The starting design is a 113-residue nanobody that, as modelled, lays all three CDR loops against a helix, several strands and nearby loops of delta-endotoxin CytB from the Fusarium sambucinum species complex. All structures and outcomes here come from computation, so better and worse reflect predictions rather than measured affinities.

Target sequence: MSDETATKFETVSDLPPSLAAAASQMVQYAGTCVELETDEVTKQDKRRFDWPSFKNCFDNYGGIDLAMLDYKEFTISRSEIDLSTMVQRIVESFVREFNIIGYENVTTLLRTTIEKTFTNLEEKSSNECLYFSKSAGGQGSFWEYSVHIAVPNPSSANSFHSFITTIKLEADVSDQSDWWGLTGSSRKKFSATMNGMKFEVEEGFKN

Starting nanobody: DVQLVESGGGLVQPGGSLRLSCAASESLSSSVWLAWYRQGPGEQRELVAVIKSEGITVYADSVKGRFTISRDNAKNMVYLLMSNLRPEDTAVYYCNRHRSGPWGQGTQVTVSS

Computed backbone of the complex, before any changes:
Amino acid sequence: MSDETATKFETVSDLPPSLAAAASQMVQYAGTCVELETDEVTKQDKRRFDWPSFKNCFDNYGGIDLAMLDYKEFTISRSEIDLSTMVQRIVESFVREFNIIGYENVTTLLRTTIEKTFTNLEEKSSNECLYFSKSAGGQGSFWEYSVHIAVPNPSSANSFHSFITTIKLEADVSDQSDWWGLTGSSRKKFSATMNGMKFEVEEGFKN
Amino acid sequence: DVQLVESGGGLVQPGGSLRLSCAASESLSSSVWLAWYRQGPGEQRELVAVIKSEGITVYADSVKGRFTISRDNAKNMVYLLMSNLRPEDTAVYYCNRHRSGPWGQGTQVTVSS
């Protein structure tokens, strides 16, 4: 039950133990705000994230131990490059756009986690943090990857910053199986869209 | 870095009204939650009101029905309309998106006869 909602996000964090319970509760609450709509015919999930609905779910959170500090959408334009280079660009964009400067351990772990995920898609494809779809216009396909990032709050030892994010990696491949066997050196016409909400979360947060 | 500057405080009699203003130095996403806090003499800073995306609002019990938070995204402004003011509403009022700070200078509201 609560474990099922927590599996909707890959968690990347570096927090003192005193904040671990609140971080777990944050992921659980965020998971309740992600609803998968099943196509009655195919039994496939048609929609993984609807950011307006996700924001509304957090708007209805009644507690005072949470603040929503920022929301950003950021894109990396289509480029013919290897996967490792695209992953590095994604991480650099997160660092810049979400101001994660000074958390080298977390950003290193984020990079390796993203690359491992996209180089192991066949094995990971059933994970609830991943969603495959064909691109609009029919010229490619994408995977959407949901990641929770948590870092200490430099302004308070009794709170942390929590980022609920999605990474949509698009490539010039048409079928899901064409993604199998990607390596860091695989070259495709990659593009990426990232969305994220930044929260300040109190130590005592529980949903 | 976005700066939030409070204004509109003053001296008012019990039962009176004031409108506080908070100017943001640049546009903030309409999704960001913005809040008013207050700190009375010798007291801890406390949350007064929050405005969330789509205009959802939350109020402390002590001000519910008397205070109204609003925002004007086109002007980068947040407001707190305070009505039926009481002596216990005397405090420095702060506007912020963060719970832990940093904090601006605030605006003083004094309710006395």

Residues are numbered sequentially along each chain, without an antibody numbering scheme. In CDR1, W33 lies against the target's F58, L66, A67 and M68, while S31 and V32 meet the target's K55 and L69. In CDR2, K52, S53 and I56 gather around the target's D59, and framework L47 rests on the target's I64. CDR3 residues 97 to 100 reach the target's I64 to A67, L69, N153, E200 and E202. Each mutant is made from the best design so far, called the parent, and compared with it.

Against the target, the V58I mutant is predicted to perform better than the parent. Valine at this CDR2 position makes no lasting contact, whereas isoleucine rests on the target's G62. Glycine leaves its backbone exposed, and one extra carbon seems enough to reach it. I58 is carried forward.

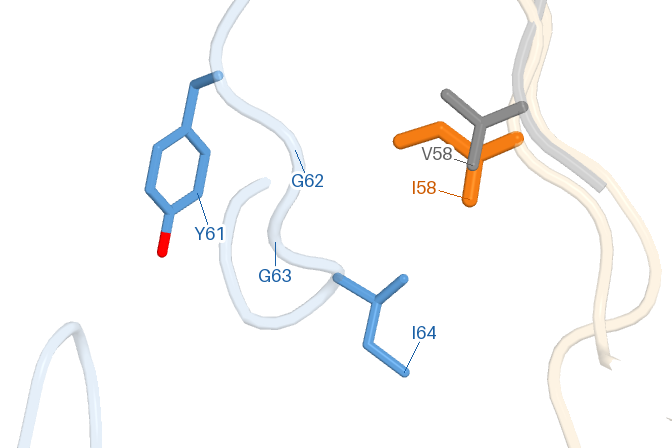
V58I beside target residues Y61 to I64, with the old side chain gray, the new one orange and the target blue. Each close-up shows one of several predicted models, with close polar atoms joined by dashes; the text counts only contacts that most of the models share.

With S31V in CDR1, predicted binding falls far below the parent's. Serine touches and hydrogen-bonds to the target's K55, but the mutant cannot be placed reliably. Valine lacks the hydroxyl and adds a branch, and either could be responsible. The parent stays.

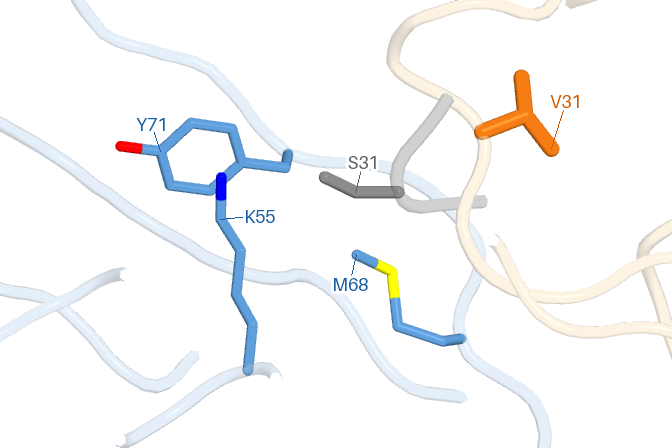
S31V, laid onto the parent's pose, near target K55, M68 and Y71.

For S53T, I56V and R99G together, the computed call is strongly unfavorable. In CDR2, T53 still hydrogen-bonds to the target's D59 and adds contact there, while V56 only grazes it. In CDR3, glycine gives up all of arginine's contacts with the target's I64, A67, E200 and E202. That looks the likeliest cost, though the replacements cannot be separated. None is kept.

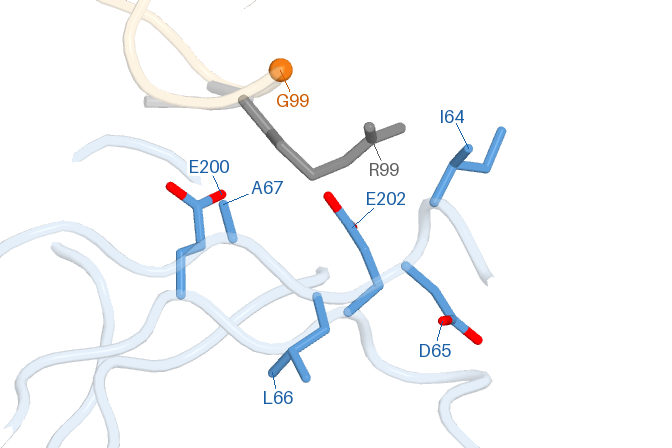
R99G with target I64 to A67, E200 and E202.

R99M comes out as a predicted gain. Methionine forfeits the salt bridge to the target's E202 and the hydrogen bond to its I64 backbone. It keeps the backbone bond to E200, however, and nestles against D65, L66, A67, E200, V201 and E202. Despite the acidic neighbors, this site appears to value close packing over charge. M99 joins the parent.

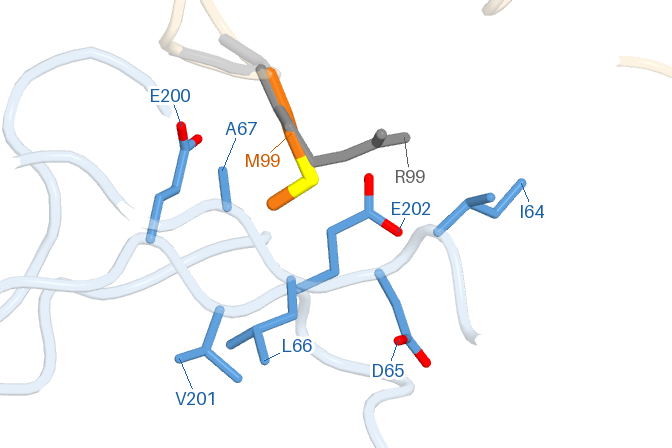
R99M with target I64 to A67 and E200 to E202.

Judged against the parent, the R97M mutant's modelled hold is neither firmer nor looser. This CDR3 arginine hydrogen-bonds to the backbone of the target's L69, and methionine leans on that leucine instead. One modest contact seems to substitute for another, and R97 stays.

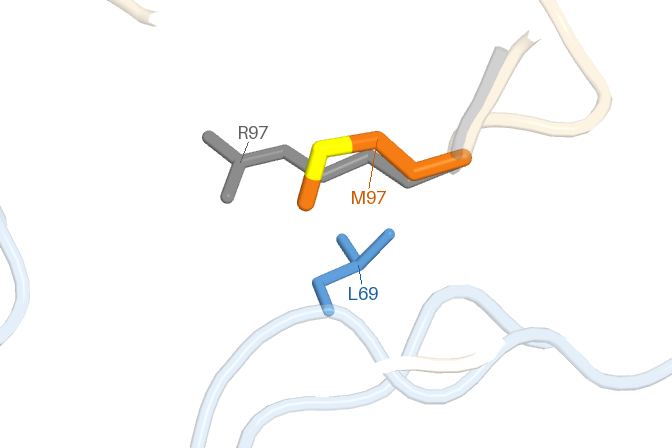
R97M beside target L69.

If S31G, S53E and G101P are applied together, binding is expected to rise. Serine 31, which only brushes the target in this parent, becomes a glycine whose backbone bonds to the target's K55. E53 trades serine's hydrogen bond to the target's D59 for a salt bridge with K55, at the price of sitting near D59's like charge. In CDR3, proline turns a faint touch on the target's S155 into packing and a backbone hydrogen bond. Elsewhere, W33 gains contact with the target's D59, and S100 loses its backbone bond to the target's E200. No single replacement can take the credit, and all three are carried forward.

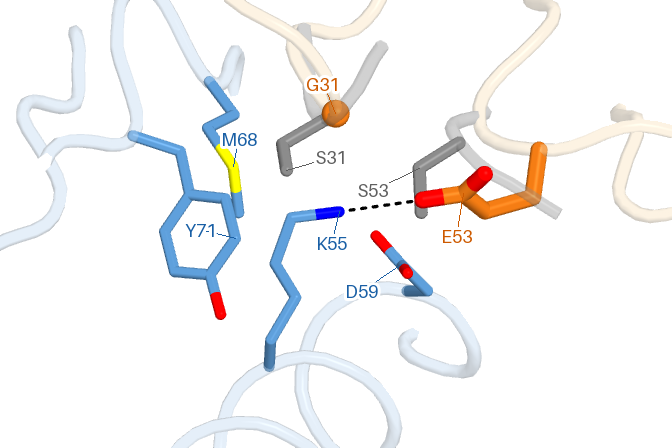
S31G and S53E with target K55, D59, M68 and Y71.

The I58A mutant is predicted to do worse than the parent. Alanine no longer reaches the target's G62, and the binder's H98 also leaves the target's L69. Together with the valine result, this suggests that position 58 needs enough length to span the gap. I58 stays.

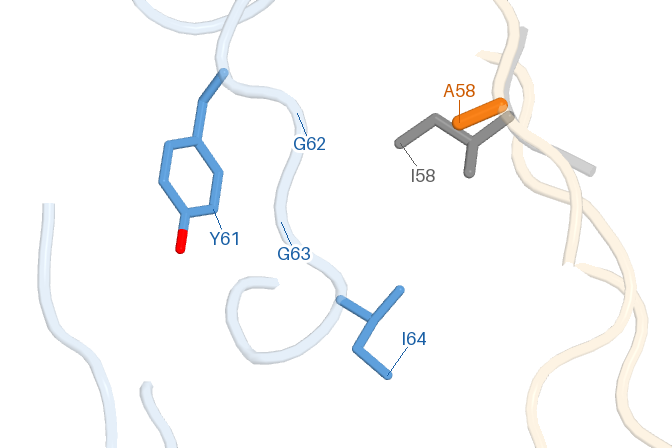
I58A beside target Y61 to I64.

R97K leaves predicted binding flat. Lysine preserves the hydrogen bond to the target's L69 backbone and also lies against that residue, while the binder's M99 loses touch with the target's V201. One long, basic side chain apparently serves as well as the other, and the parent is unchanged.

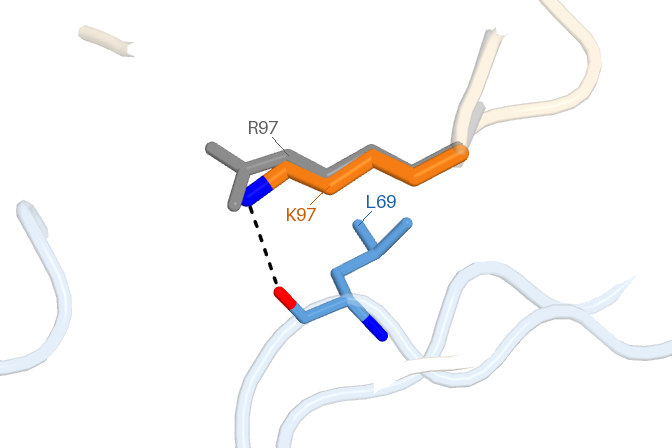
R97K beside target L69.

For P101T, the computed call is strongly unfavorable. Threonine hardly meets the target's S155, losing proline's packing and backbone bond. The rest of CDR3 shifts too: H98 leaves the target's L69 for I64 and A67, and M99 loses its V201 contact and E200 bond. Proline's ring restricts the backbone, so it may hold the loop in a useful shape. P101 is retained.

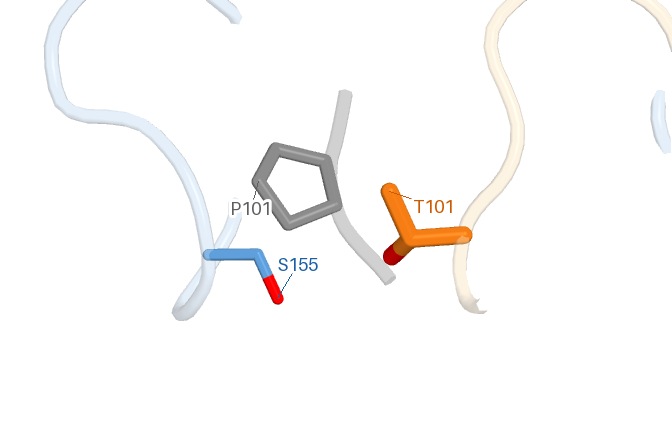
P101T beside target S155.

W33H registers as a large predicted loss. Tryptophan covers the target's F58, D59, L66, A67 and M68, hydrogen-bonds to D59 and pairs backbone to backbone with M68. With histidine, no dependable binding arrangement emerges. The smaller, more polar ring probably cannot cover this mostly hydrophobic patch. W33 stays.

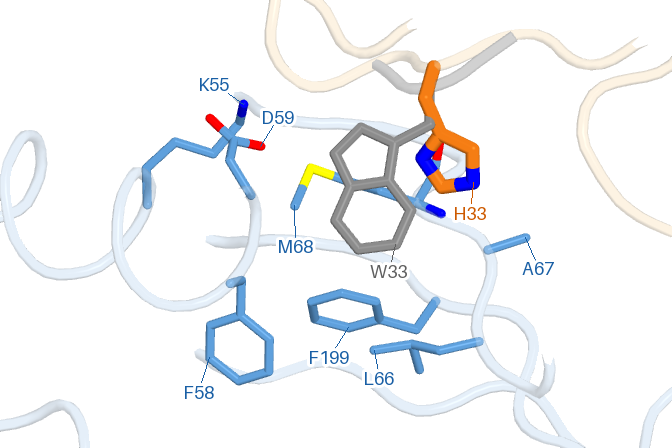
W33H, laid onto the parent's pose, with target K55, F58, D59, L66 to M68 and F199.

The R97Q mutant's modelled hold is about as firm as the parent's. Glutamine makes the same hydrogen bond to the target's L69 backbone, which suggests that the position has no need of a positive charge. The parent is kept.

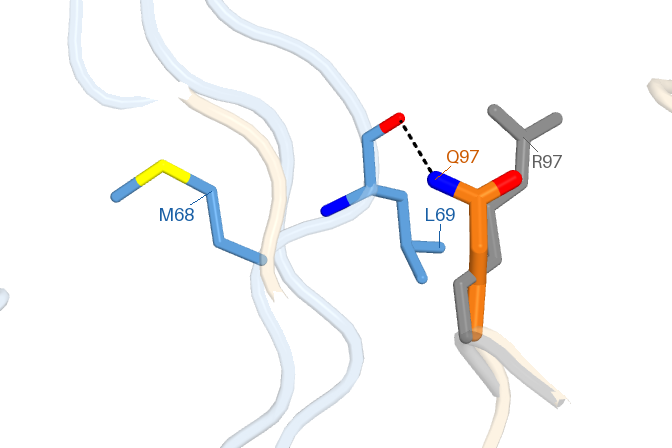
R97Q beside target M68 and L69.

If K52R is applied, binding is expected to stay level. Like lysine, arginine lies on the target's D59 and bonds to the backbone of D59 and Y61, and it adds a bond to G63. The binder's I58 meanwhile moves from the target's G62 to I64. Both long donors seem to suit these backbone carbonyls, but the extra bond brings no clear benefit, so K52 remains.

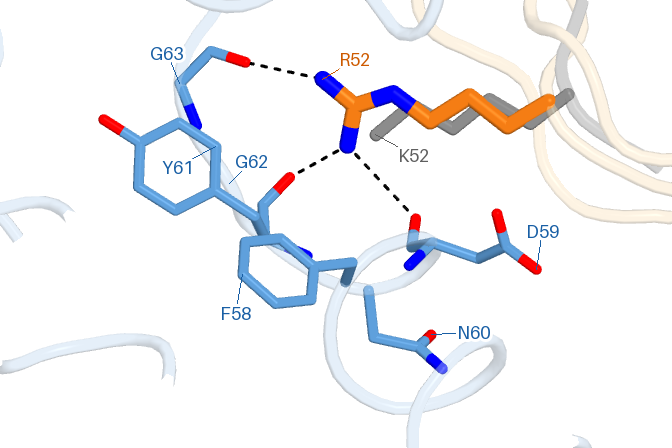
K52R with target F58 to G63.

The E53Y mutant is predicted to perform far worse than the parent. Tyrosine gives up the salt bridge to the target's K55 and only skims D59. The binder's E54 gains a backbone bond to D59, but G31, W33 and M99 lose contacts with the target's K55, D59 and V201, respectively. Removing the charge clash evidently does not compensate. Since serine also served here, the ring's bulk may matter alongside the lost bridge. E53 stays.

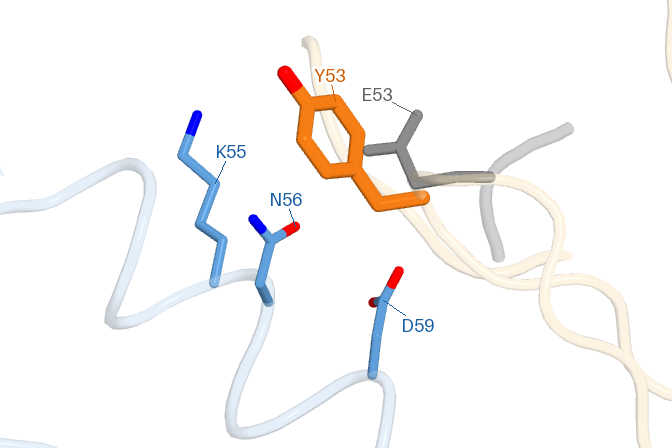
E53Y with target K55, N56 and D59.

With K52H, predicted binding drops steeply, and the model finds no trustworthy placement. Histidine is shorter than lysine or arginine and usually uncharged, so it plausibly fails to supply their bonds to the target's D59 and Y61 backbone. The replacement is discarded.

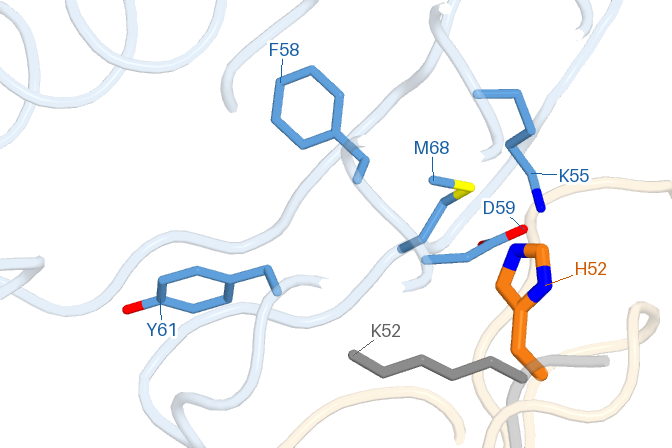
K52H, laid onto the parent's pose, with target K55, F58, D59, Y61 and M68.

For R97F, the computed call is neutral. Phenylalanine rests on the target's L69 in place of the hydrogen bond, while H98 loses that leucine and M99 loses the target's V201. Even an aromatic ring appears tolerable here, and the parent stands.

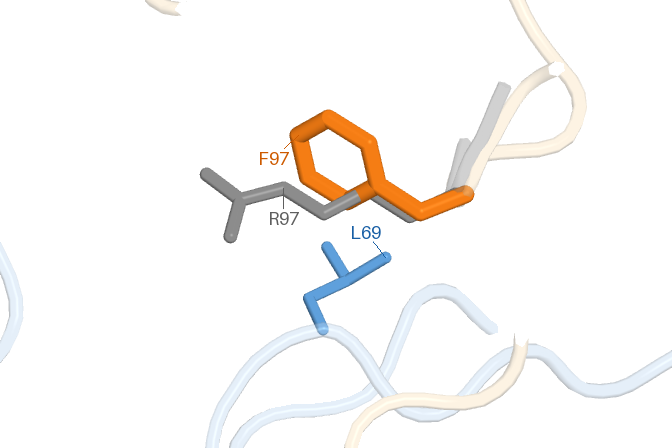
R97F beside target L69.

S29E, S30G and R97G together amount to a large predicted loss. In CDR1, E29 loses serine's faint touch on the target's D70 and Y71, and G30 comes only lightly against K55, M68 and Y71. G97 makes no lasting contact. The binder's H98 moves from the target's L69 to I64 and A67, and G31 and M99 lose their backbone bonds. New glycines may loosen both loops, but the blame cannot be assigned to one replacement. None is kept.

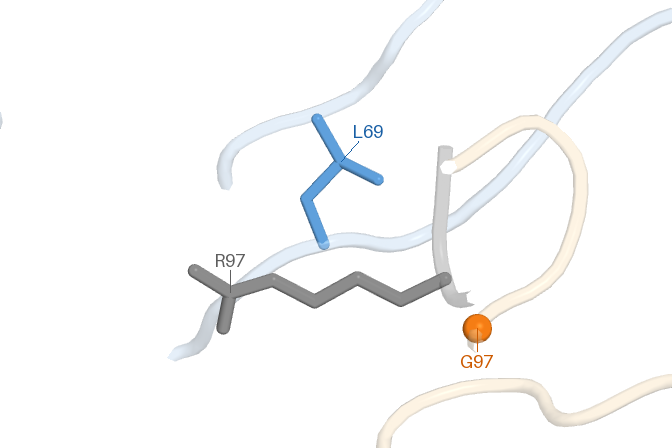
R97G beside target L69.

The G31I mutant's modelled hold is far looser than the parent's. Glycine's backbone bonds to the target's K55, whereas the isoleucine design has no convincing position on the target. With valine also faring badly, and serine and glycine accepted, the likely explanation is too little room for a branched hydrophobic side chain. G31 stays.

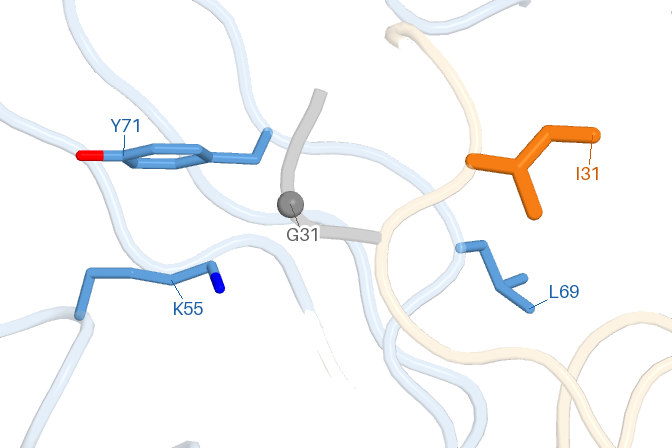
G31I, laid onto the parent's pose, with target K55, L69 and Y71.

The best design overall carries S31G, S53E, V58I, R99M and G101P. It is predicted to bind far better than the starting nanobody, and its interface is modelled with confidence.

Final nanobody: DVQLVESGGGLVQPGGSLRLSCAASESLSSGVWLAWYRQGPGEQRELVAVIKEEGITIYADSVKGRFTISRDNAKNMVYLLMSNLRPEDTAVYYCNRHMSPPWGQGTQVTVSS

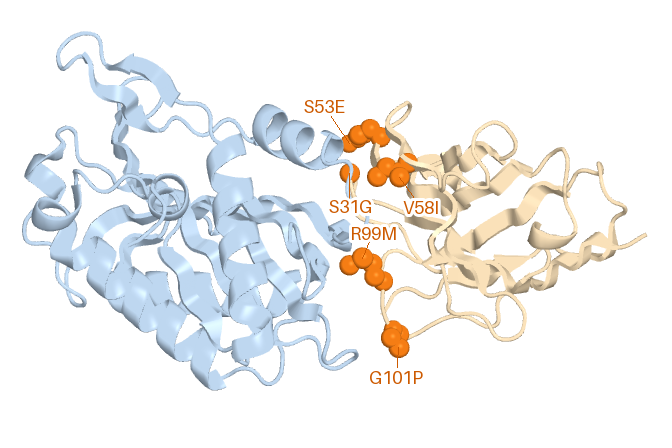
The final complex, with the target pale blue, the binder pale orange and side chains that differ from the start as orange spheres.

Against this target, the predictions favor tryptophan at binder position 33, covering the patch around the target's F58 and L66 to M68, and a long, basic side chain at 52 for the D59 and Y61 backbone. They favor isoleucine at 58 to reach the target's G62, methionine at 99 to pack between D65 to A67 and E200 to E202, and proline at 101 against S155. Near the target's K55, they favor a very small residue at 31 and glutamate at 53, although those two were introduced only together with P101. Position 97 accepts varied side chains that bond to or lie on the target's L69.

The predictions argue against histidine at 33 or 52, valine or isoleucine at 31, tyrosine at 53, alanine at 58 and threonine at 101. Glycine at 97 or 99 is also suspect, though each appears only alongside other replacements.